The starting design is an antibody Fv modelled against a largely helical face of a DUF3870 domain-containing protein from Clostridiaceae. All structures and binding effects described here are computed, and none has been checked by experiment.

Target: MKRNKIFVSGYAKLPGGITATEVYTEIAMTAVLDRVTGKIYEIECTLVTNTAREYIKKLLAGRNIKDIDDMVKDIADNYFGIAKKAIIASLTNCYERYILITKSGNEDK

Starting Fv: VH: EVQLVQSGAEVKKPGSSVKVSCKASGYWFFVYAISWVRQAPGQGLEWMGVIDLLLDITNYAQKFQGRVTITADESTSTAYMELSSLRSEDTAVYYCARRFTVRSYVFAYWGQGTLVTVSS VL: NFMLTQPHSVSESPGKTVTISCTRSSGDIGSNYVQWYQQRPGSAPTTVIYEGDQRPSGVPDRFSGSIDSSSNSASLTISGLKTEDEADYYCQSYDDSLKEDVFGGGTKLTVL

Computed backbone of the complex, before any changes:
Amino acid sequence: MKRNKIFVSGYAKLPGGITATEVYTEIAMTAVLDRVTGKIYEIECTLVTNTAREYIKKLLAGRNIKDIDDMVKDIADNYFGIAKKAIIASLTNCYERYILITKSGNEDK
Amino acid sequence: EVQLVQSGAEVKKPGSSVKVSCKASGYWFFVYAISWVRQAPGQGLEWMGVIDLLLDITNYAQKFQGRVTITADESTSTAYMELSSLRSEDTAVYYCARRFTVRSYVFAYWGQGTLVTVSS
Amino acid sequence: NFMLTQPHSVSESPGKTVTISCTRSSGDIGSNYVQWYQQRPGSAPTTVIYEGDQRPSGVPDRFSGSIDSSSNSASLTISGLKTEDEADYYCQSYDDSLKEDVFGGGTKLTVL
Repeated sequence: MKRNKIFVSGYAKLPGGITATEVYTEIAMTAVLDRVTGKIYEIECTLVTNTAREYIKKLLAGRNIKDIDDMVKDIADNYFGIAKKAIIASLTNCYERYILITKSGNEDK
Repeated sequence: EVQLVQSGAEVKKPGSSVKVSCKASGYWFFVYAISWVRQAPGQGLEWMGVIDLLLDITNYAQKFQGRVTITADESTSTAYMELSSLRSEDTAVYYCARRFTVRSYVFAYWGQGTLVTVSS
Repeated sequence: NFMLTQPHSVSESPGKTVTISCTRSSGDIGSNYVQWYQQRPGSAPTTVIYEGDQRPSGVPDRFSGSIDSSSNSASLTISGLKTEDEADYYCQSYDDSLKEDVFGGGTKLTVL
């Protein structure tokens, strides 16, 4: 039986650049979405600090994954940390996963 | 205001390479992919490839695979297209173009075009 | 992978209506949205239709787009033709399998 609430994830690498030696760290954006409408019931990002995690959660939860363009603009304009690009990329990967799942009717294959 | 401003016209000899620049302004450069599209005199539009800094993707049309290199410099908000082993058939106007938004497939923003002439 | 085929040229008198077709060679035309561009000599293309049938701000409502699944094609229709409509027109869609954008071959519209 297909559930109405689905889980999607999107990953992105943080570019190195804080030190002389570049080190990649990945972050994950995870969301529980409405399969039909795209409503975001829950969303989290694996940022290091609670302040960053709660800021992104508050900015995105309750919105719609189909409104990716507005959400990307809000993050770009208002999040000024080294992870900005990775947050936007991981969210965009969640969007693309949702579109793949709903456009083709394919369930992870 | 989104703007794409390209480098000036170039004249090249067969066998050489050309590198065209596309300087972007008015938006967060890394967010949106830049595509390159060329148009030979009297001919149609031909998609060459794309660079997507956000998703770390570079993809080339099969026709140009092995001859085209698309790069970008985030610090200067500039994309580049380099075409090697030039032939007379590569004489064309080269455009950079950006989609309207992340989810959109329409090319809403175009550079002014760069004429590359390949002649002996 | 697929190709988009357009008539090489079309012509019609001012005030009349013209339709430019864009036929997809394989897969469904409805799999991805179709865009239409107008290009005048010496200028970059500009969008006249996006997402199959939507007009950007500033494009007159005499420009319209449609999709016909039975012929696997998209169409650009220009009614009330004006001499300034004389231009080249291109359709475009996205190929999910190749991750490439595909342009039609282009159509030269002559307004006589």

Numbering runs sequentially along each chain and follows no antibody scheme. The heavy chain makes most of the interface. In CDR-H1, Trp28 rests against target Ala76 and Phe80 and hydrogen bonds to Asp77, while heavy Phe30 lies across target Lys84, Lys85 and Ile88. In CDR-H2, Leu54 covers target Ile88, Ala89 and Thr92. Target Lys85 also forms a hydrogen bond with the heavy Leu53 backbone and a salt bridge with heavy framework Glu74.

In CDR-H3, Thr101 and the Val102 backbone hydrogen bond to target Asp69, and heavy Arg103 leans on target Tyr95. Light Ser31 adds a backbone hydrogen bond to target Lys103. Each variant is compared with the parent sequence, meaning the best design so far.

## Heavy L54W

Heavy L54W is predicted to be strongly deleterious. The parent's leucine fits against target Ile88, Ala89 and Thr92, which lie on neighbouring helical turns. With tryptophan, the Fv cannot be placed reliably. The rigid indole is probably too bulky for this patch, and leucine stays.

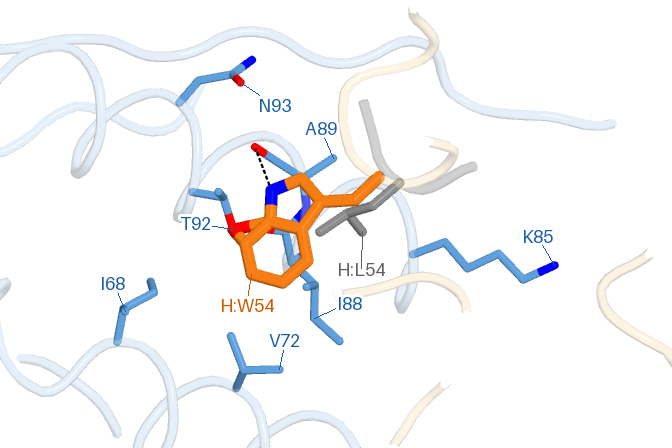
Heavy L54W, with the old side chain in gray, the new one in orange and target residues, including Ile88, Ala89 and Thr92, in blue. Throughout, dashed lines are the polar contacts of just the one model drawn; the discussion ignores those that don't recur across predictions.

## Heavy L54V

Going smaller with heavy L54V also ranks far worse, again without a trustworthy binding pose. Valine is shorter and branches next to the backbone, so it may fail to span target Ile88, Ala89 and Thr92. Together, these variants suggest that the position needs a particular shape as well as hydrophobicity.

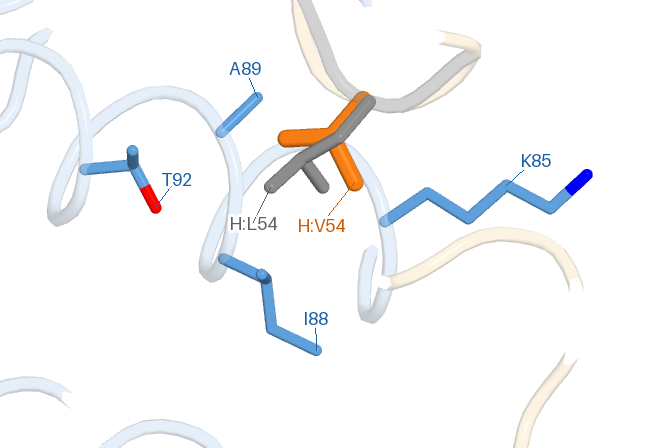
Heavy L54V beside target Lys85, Ile88, Ala89 and Thr92.

## Light S31Y

Light S31Y, in CDR-L1, is predicted to be neutral. The backbone hydrogen bond to target Lys103 gives way to tyrosine packing against Lys103 and Glu107, near the target's C-terminus. The exchange may be an even one, or this spot may contribute little. The parent sequence keeps serine.

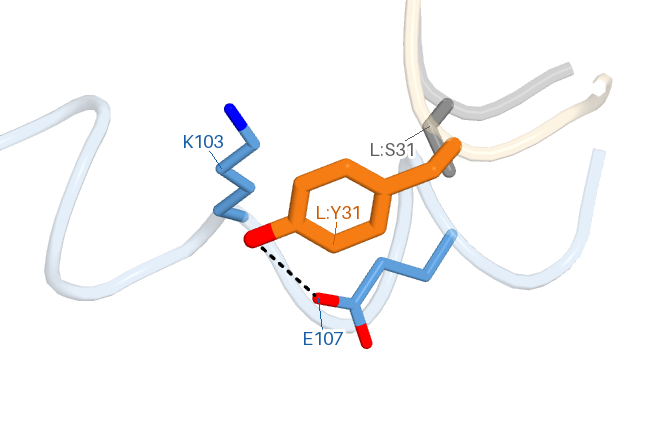
Light S31Y with target Lys103 and Glu107.

## Heavy V102F

The modelled interface improves with heavy V102F, in CDR-H3. Valine contributes a backbone hydrogen bond to target Asp69. Phenylalanine preserves it and settles against target Ile68, Asp69, Val72 and Thr92. The ring plausibly buries nonpolar surface that the shorter valine covers poorly. This variant becomes the parent sequence.

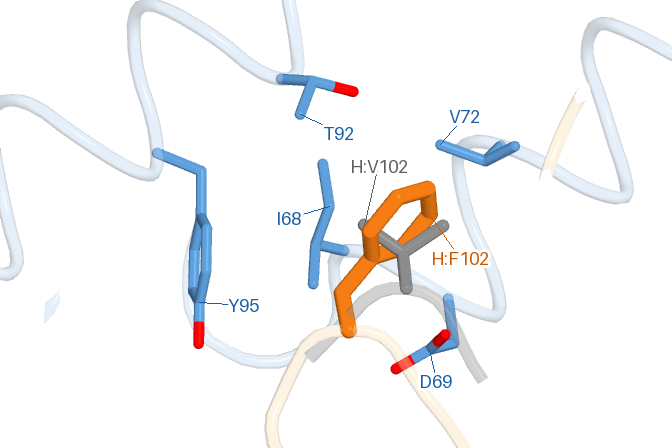
Heavy V102F among target Ile68, Asp69, Val72, Thr92 and Tyr95.

## Heavy I34L

Heavy I34L gives a much poorer predicted binder and is dropped. Neither residue at this CDR-H1 position touches the target consistently, yet the Fv shifts on its site. This position usually points into the antibody core, so moving the side-chain branch may disturb the support beneath the loop. Direct contacts do not explain the loss.

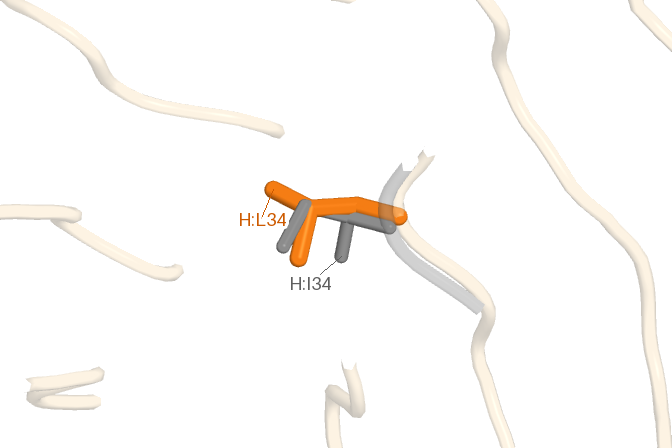
Heavy I34L, with no target residue near enough to draw.

## Light Y33G

Light Y33G, in CDR-L1, is predicted to be beneficial and is carried forward with heavy V102F. Neither tyrosine nor glycine has a lasting contact with the target, so the cause is unclear. Removing the ring might give neighbouring loops room to settle, but that is only an inference.

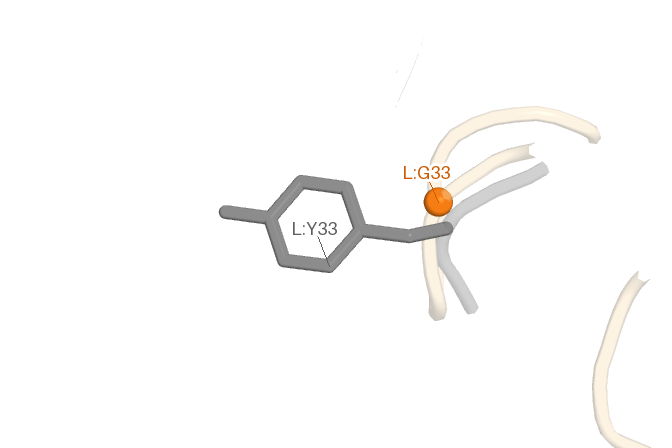
Light Y33G, with no target residue within drawing range.

## Heavy Y32H

With heavy Y32H, the modelled interface deteriorates sharply. In the current parent sequence, this CDR-H1 tyrosine hydrogen bonds to target Asp69. Histidine makes no persistent contact, probably because it cannot reach as far.

The effect spreads along the loop. Heavy Trp28 loses its hydrogen bond to target Asp77 and meets Lys84, Lys85 and Ile88, while heavy Phe30 comes away from target Lys84 and Ile88. Tyrosine appears to help keep CDR-H1 aligned, and it is retained.

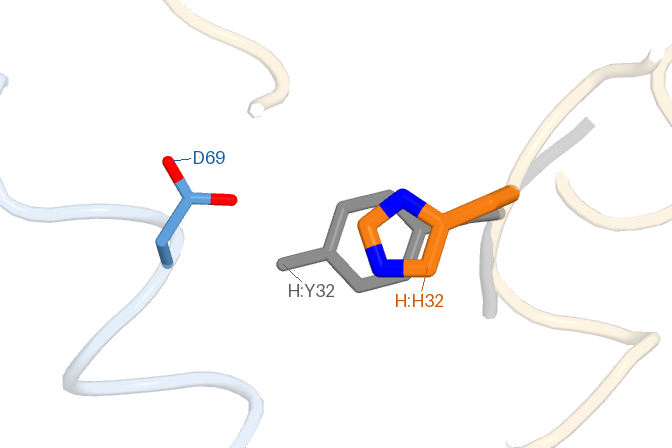
Heavy Y32H next to target Asp69.

## Heavy T101D

Heavy T101D is predicted to be very harmful. This CDR-H3 threonine sits against target Asp69, whereas the aspartate finds no stable partner and the Fv adopts a different pose. Repulsion between neighbouring carboxylates is the likely reason. Threonine stays.

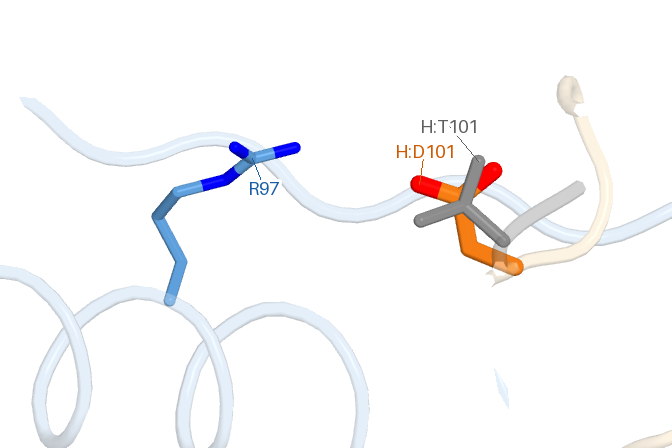
Heavy T101D with target Arg97, the old binder superimposed on the new pose.

## Heavy F102R

Heavy F102R ranks far below the parent sequence. Arginine keeps the backbone hydrogen bond to target Asp69 and the contact with Thr92, but loses the ring's packing against Ile68, Asp69 and Val72.

Elsewhere, heavy Leu55 reaches target Thr92, heavy Thr101 replaces heavy Tyr32 as a hydrogen-bond partner of target Asp69, and heavy Phe30 leaves target Lys84. Even with an acid close by, a positive charge seems a poor substitute for covering the nonpolar patch, and phenylalanine remains.

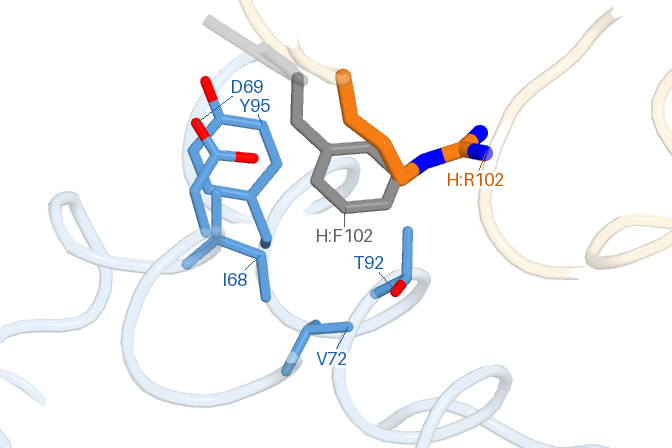
Heavy F102R among target Ile68, Asp69, Val72, Thr92 and Tyr95.

## Light D101N

Light D101N, in CDR-L3, yields a better predicted binder and joins heavy V102F and light Y33G in the parent sequence. Neither side chain engages the target steadily, so contacts offer no explanation. The mutation removes a negative charge with little change in size, which might suit the surrounding loops or ease the approach to the target's acidic residues.

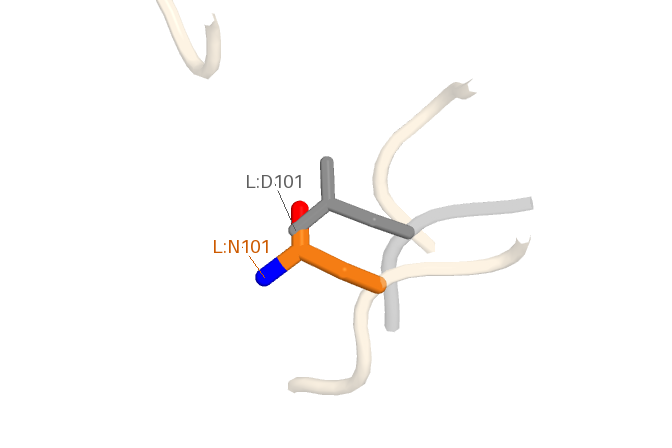
Light D101N, with no target residue close enough to show.

## Heavy W28S

Heavy W28S is predicted to be highly deleterious and is not kept. In the parent sequence, tryptophan lies on target Ala76 and hydrogen bonds to Asp77, but serine only grazes target Lys73 and Ala76.

The pose shifts, bringing heavy Phe30 onto target Ala76 and heavy Leu54 onto target Lys85 and off Thr92. Target Asp69 loses its packing with heavy Thr101 and its hydrogen bond to the heavy Phe102 backbone. These distant losses suggest that the indole helps position the whole Fv.

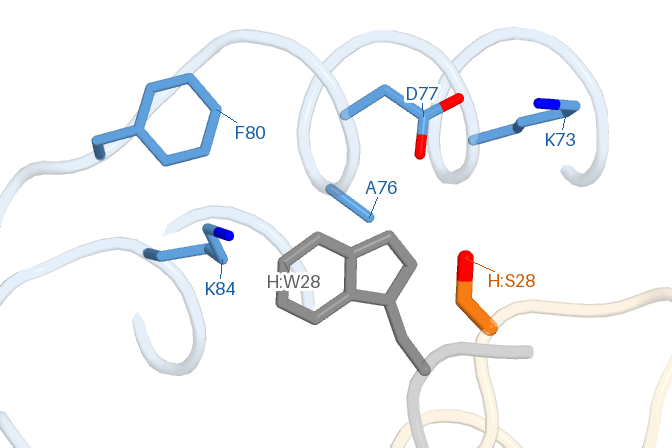
Heavy W28S with target Lys73, Ala76, Asp77, Phe80 and Lys84.

## Heavy W28I

Heavy W28I ranks far worse too. Isoleucine does nestle against target Lys73 and Ala76, but its side chain cannot hydrogen bond to Asp77. The Fv slips again: heavy Leu54 trades target Thr92 for Lys85, and the same CDR-H3 interactions with target Asp69 disappear, although heavy Arg103 now touches target Glu96. Nonpolar contact alone apparently cannot replace a broad ring bearing a hydrogen-bond donor, so tryptophan stays.

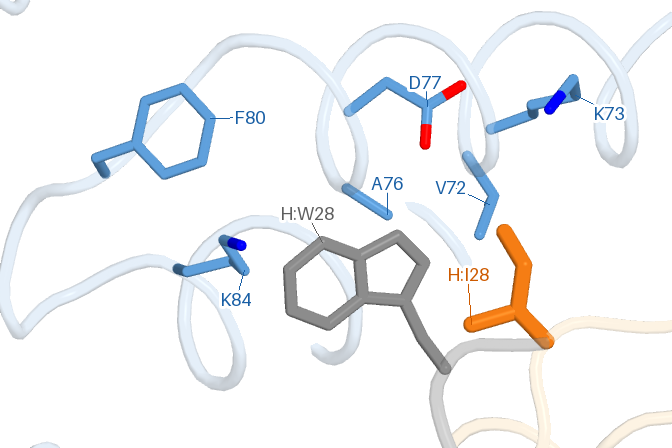
Heavy W28I with target Val72, Lys73, Ala76, Asp77, Phe80 and Lys84.

## Heavy V31E

Heavy V31E, in CDR-H1, makes a much poorer predicted binder. Both valine and glutamate rest on target Val72, and the variant even regains the hydrogen bond from the heavy Leu53 backbone to target Lys85, so lost contacts are no explanation. The likely cost is stripping water from a carboxylate against a nonpolar residue, on a target helix that also carries Asp69 and Asp77. Valine is retained.

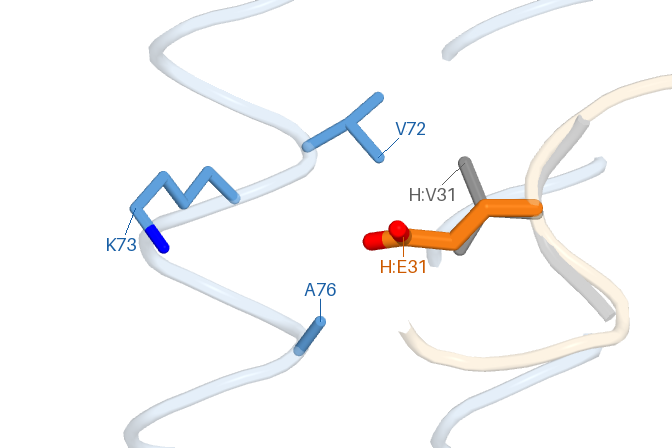
Heavy V31E beside target Val72, Lys73 and Ala76.

## Heavy F102Q

The modelled interface deteriorates severely with heavy F102Q. Phenylalanine covers target Ile68, Asp69, Val72 and Thr92, whereas the glutamine variant has no dependable pose from which to read contacts. A flexible polar amide presumably suits this patch poorly, in line with the arginine result. The parent sequence is unchanged.

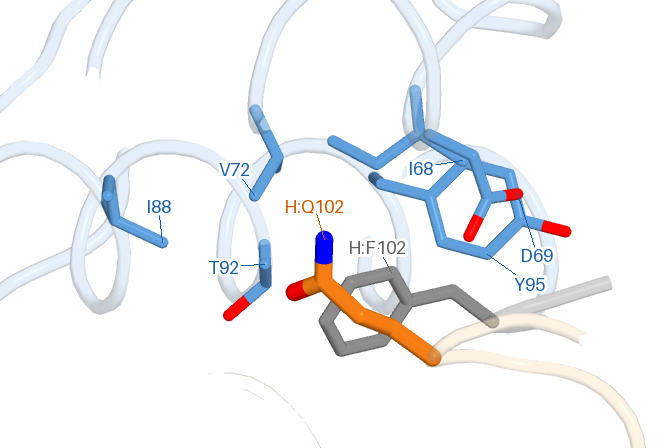
Heavy F102Q overlaid on the earlier design's pose, with target Ile68, Asp69, Val72, Ile88, Thr92 and Tyr95.

## Heavy T101D on the updated parent

Heavy T101D, now in a background containing light D101N, is again predicted to be very harmful and is discarded. Threonine still lies against target Asp69 in the parent, and this time aspartate leaves the Fv without a convincing placement. Removing a light-chain negative charge evidently does not make an acid acceptable here, which fits a local repulsion from the target.

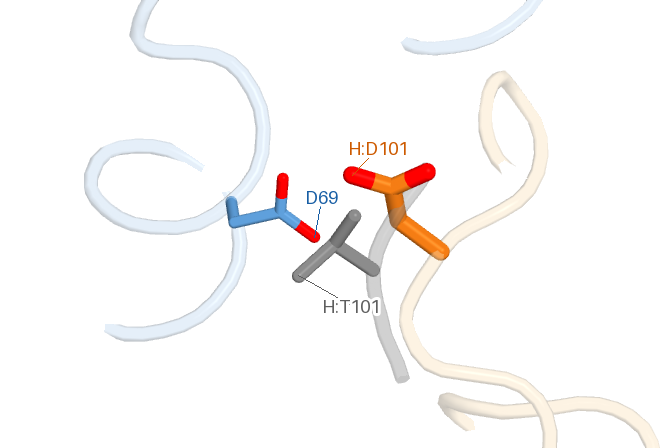
Heavy T101D overlaid on the earlier design's pose, with target Asp69.

## Heavy L53F

Heavy L53F, in CDR-H2, ranks far worse, so leucine stays. Both side chains merely brush target Lys85. Elsewhere, heavy Phe102 picks up target Tyr95, while heavy Phe30 loses target Lys84 and heavy Arg103 no longer rests on target Lys66. The larger ring may crowd the antibody's own loops, although its target contacts do not account for so large a drop.

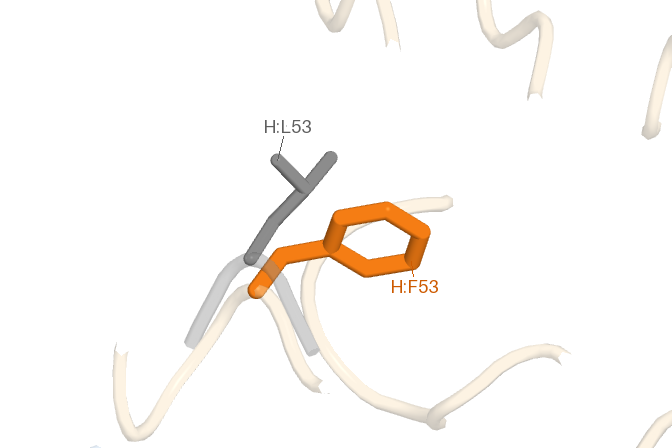
Heavy L53F, with no target residue near enough to appear.

## Heavy F102V

Heavy F102V, which restores the starting residue, is predicted to be strongly deleterious. Valine holds the backbone hydrogen bond to target Asp69 and touches Val72 and Thr92, but the packing against Ile68 and Asp69 is gone. Heavy Arg103 moves from target Lys66 to Thr92 and Glu96, forming a salt bridge with the latter. That does not compensate, which supports the view that the ring's wider coverage matters. Phenylalanine is kept.

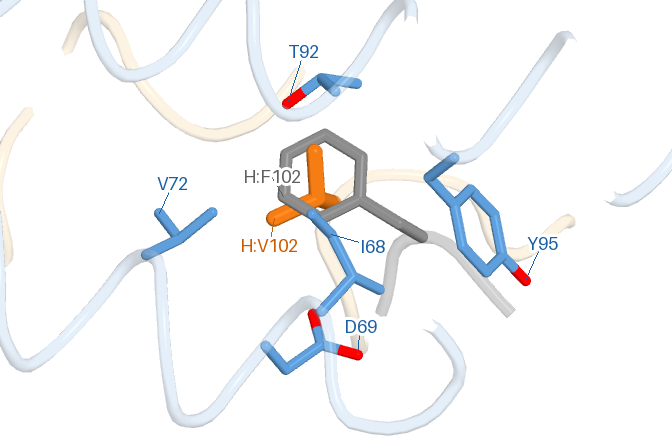
Heavy F102V among target Ile68, Asp69, Val72, Thr92 and Tyr95.

## The resulting design

The best design carries heavy V102F, light Y33G and light D101N. It ranks far better than the start, and its interface is predicted with confidence.

Final Fv: VH: EVQLVQSGAEVKKPGSSVKVSCKASGYWFFVYAISWVRQAPGQGLEWMGVIDLLLDITNYAQKFQGRVTITADESTSTAYMELSSLRSEDTAVYYCARRFTFRSYVFAYWGQGTLVTVSS VL: NFMLTQPHSVSESPGKTVTISCTRSSGDIGSNGVQWYQQRPGSAPTTVIYEGDQRPSGVPDRFSGSIDSSSNSASLTISGLKTEDEADYYCQSYDDSLKENVFGGGTKLTVL

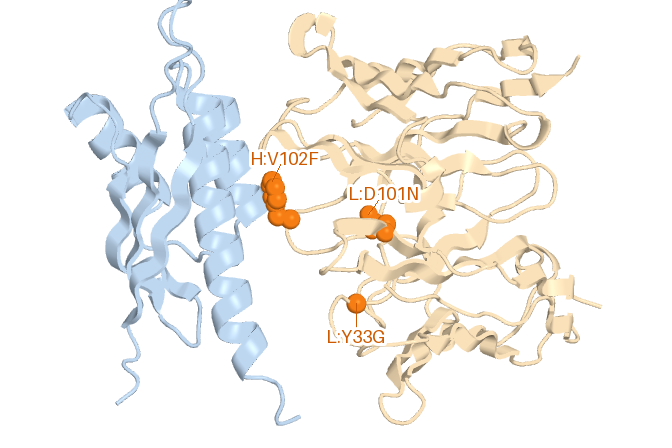
The whole final complex, with the target in pale blue, the binder in pale orange and side chains that differ from the start as orange spheres.

## What this target wants

The predictions favor a heavy-chain interface that lays well-fitted nonpolar side chains across the target's helices. Heavy 102 does best with phenylalanine over target Ile68, Val72 and Thr92, and heavy 54 with leucine against target Ile88, Ala89 and Thr92. Heavy 28 favors tryptophan, which both covers target Ala76 and hydrogen bonds to Asp77, and heavy 31 favors nonpolar valine on target Val72.

Target Asp69 is the polar centre, met by the heavy Tyr32 hydroxyl, the heavy Phe102 backbone and a neutral heavy Thr101. The final model also places heavy Phe30 on target Lys84, Lys85 and Ile88, pairs heavy Glu74 with target Lys85, and hydrogen bonds heavy Arg103 to the target Lys66 backbone, though no variant tests those positions. Away from direct contact, the predictions favor glycine at light 33, asparagine at light 101 and isoleucine at heavy 34.

They disfavor acids at heavy 31 and 101, smaller or polar side chains at heavy 28 and 102, the shorter histidine at heavy 32, added bulk at heavy 53, and either a larger or a smaller replacement for heavy Leu54.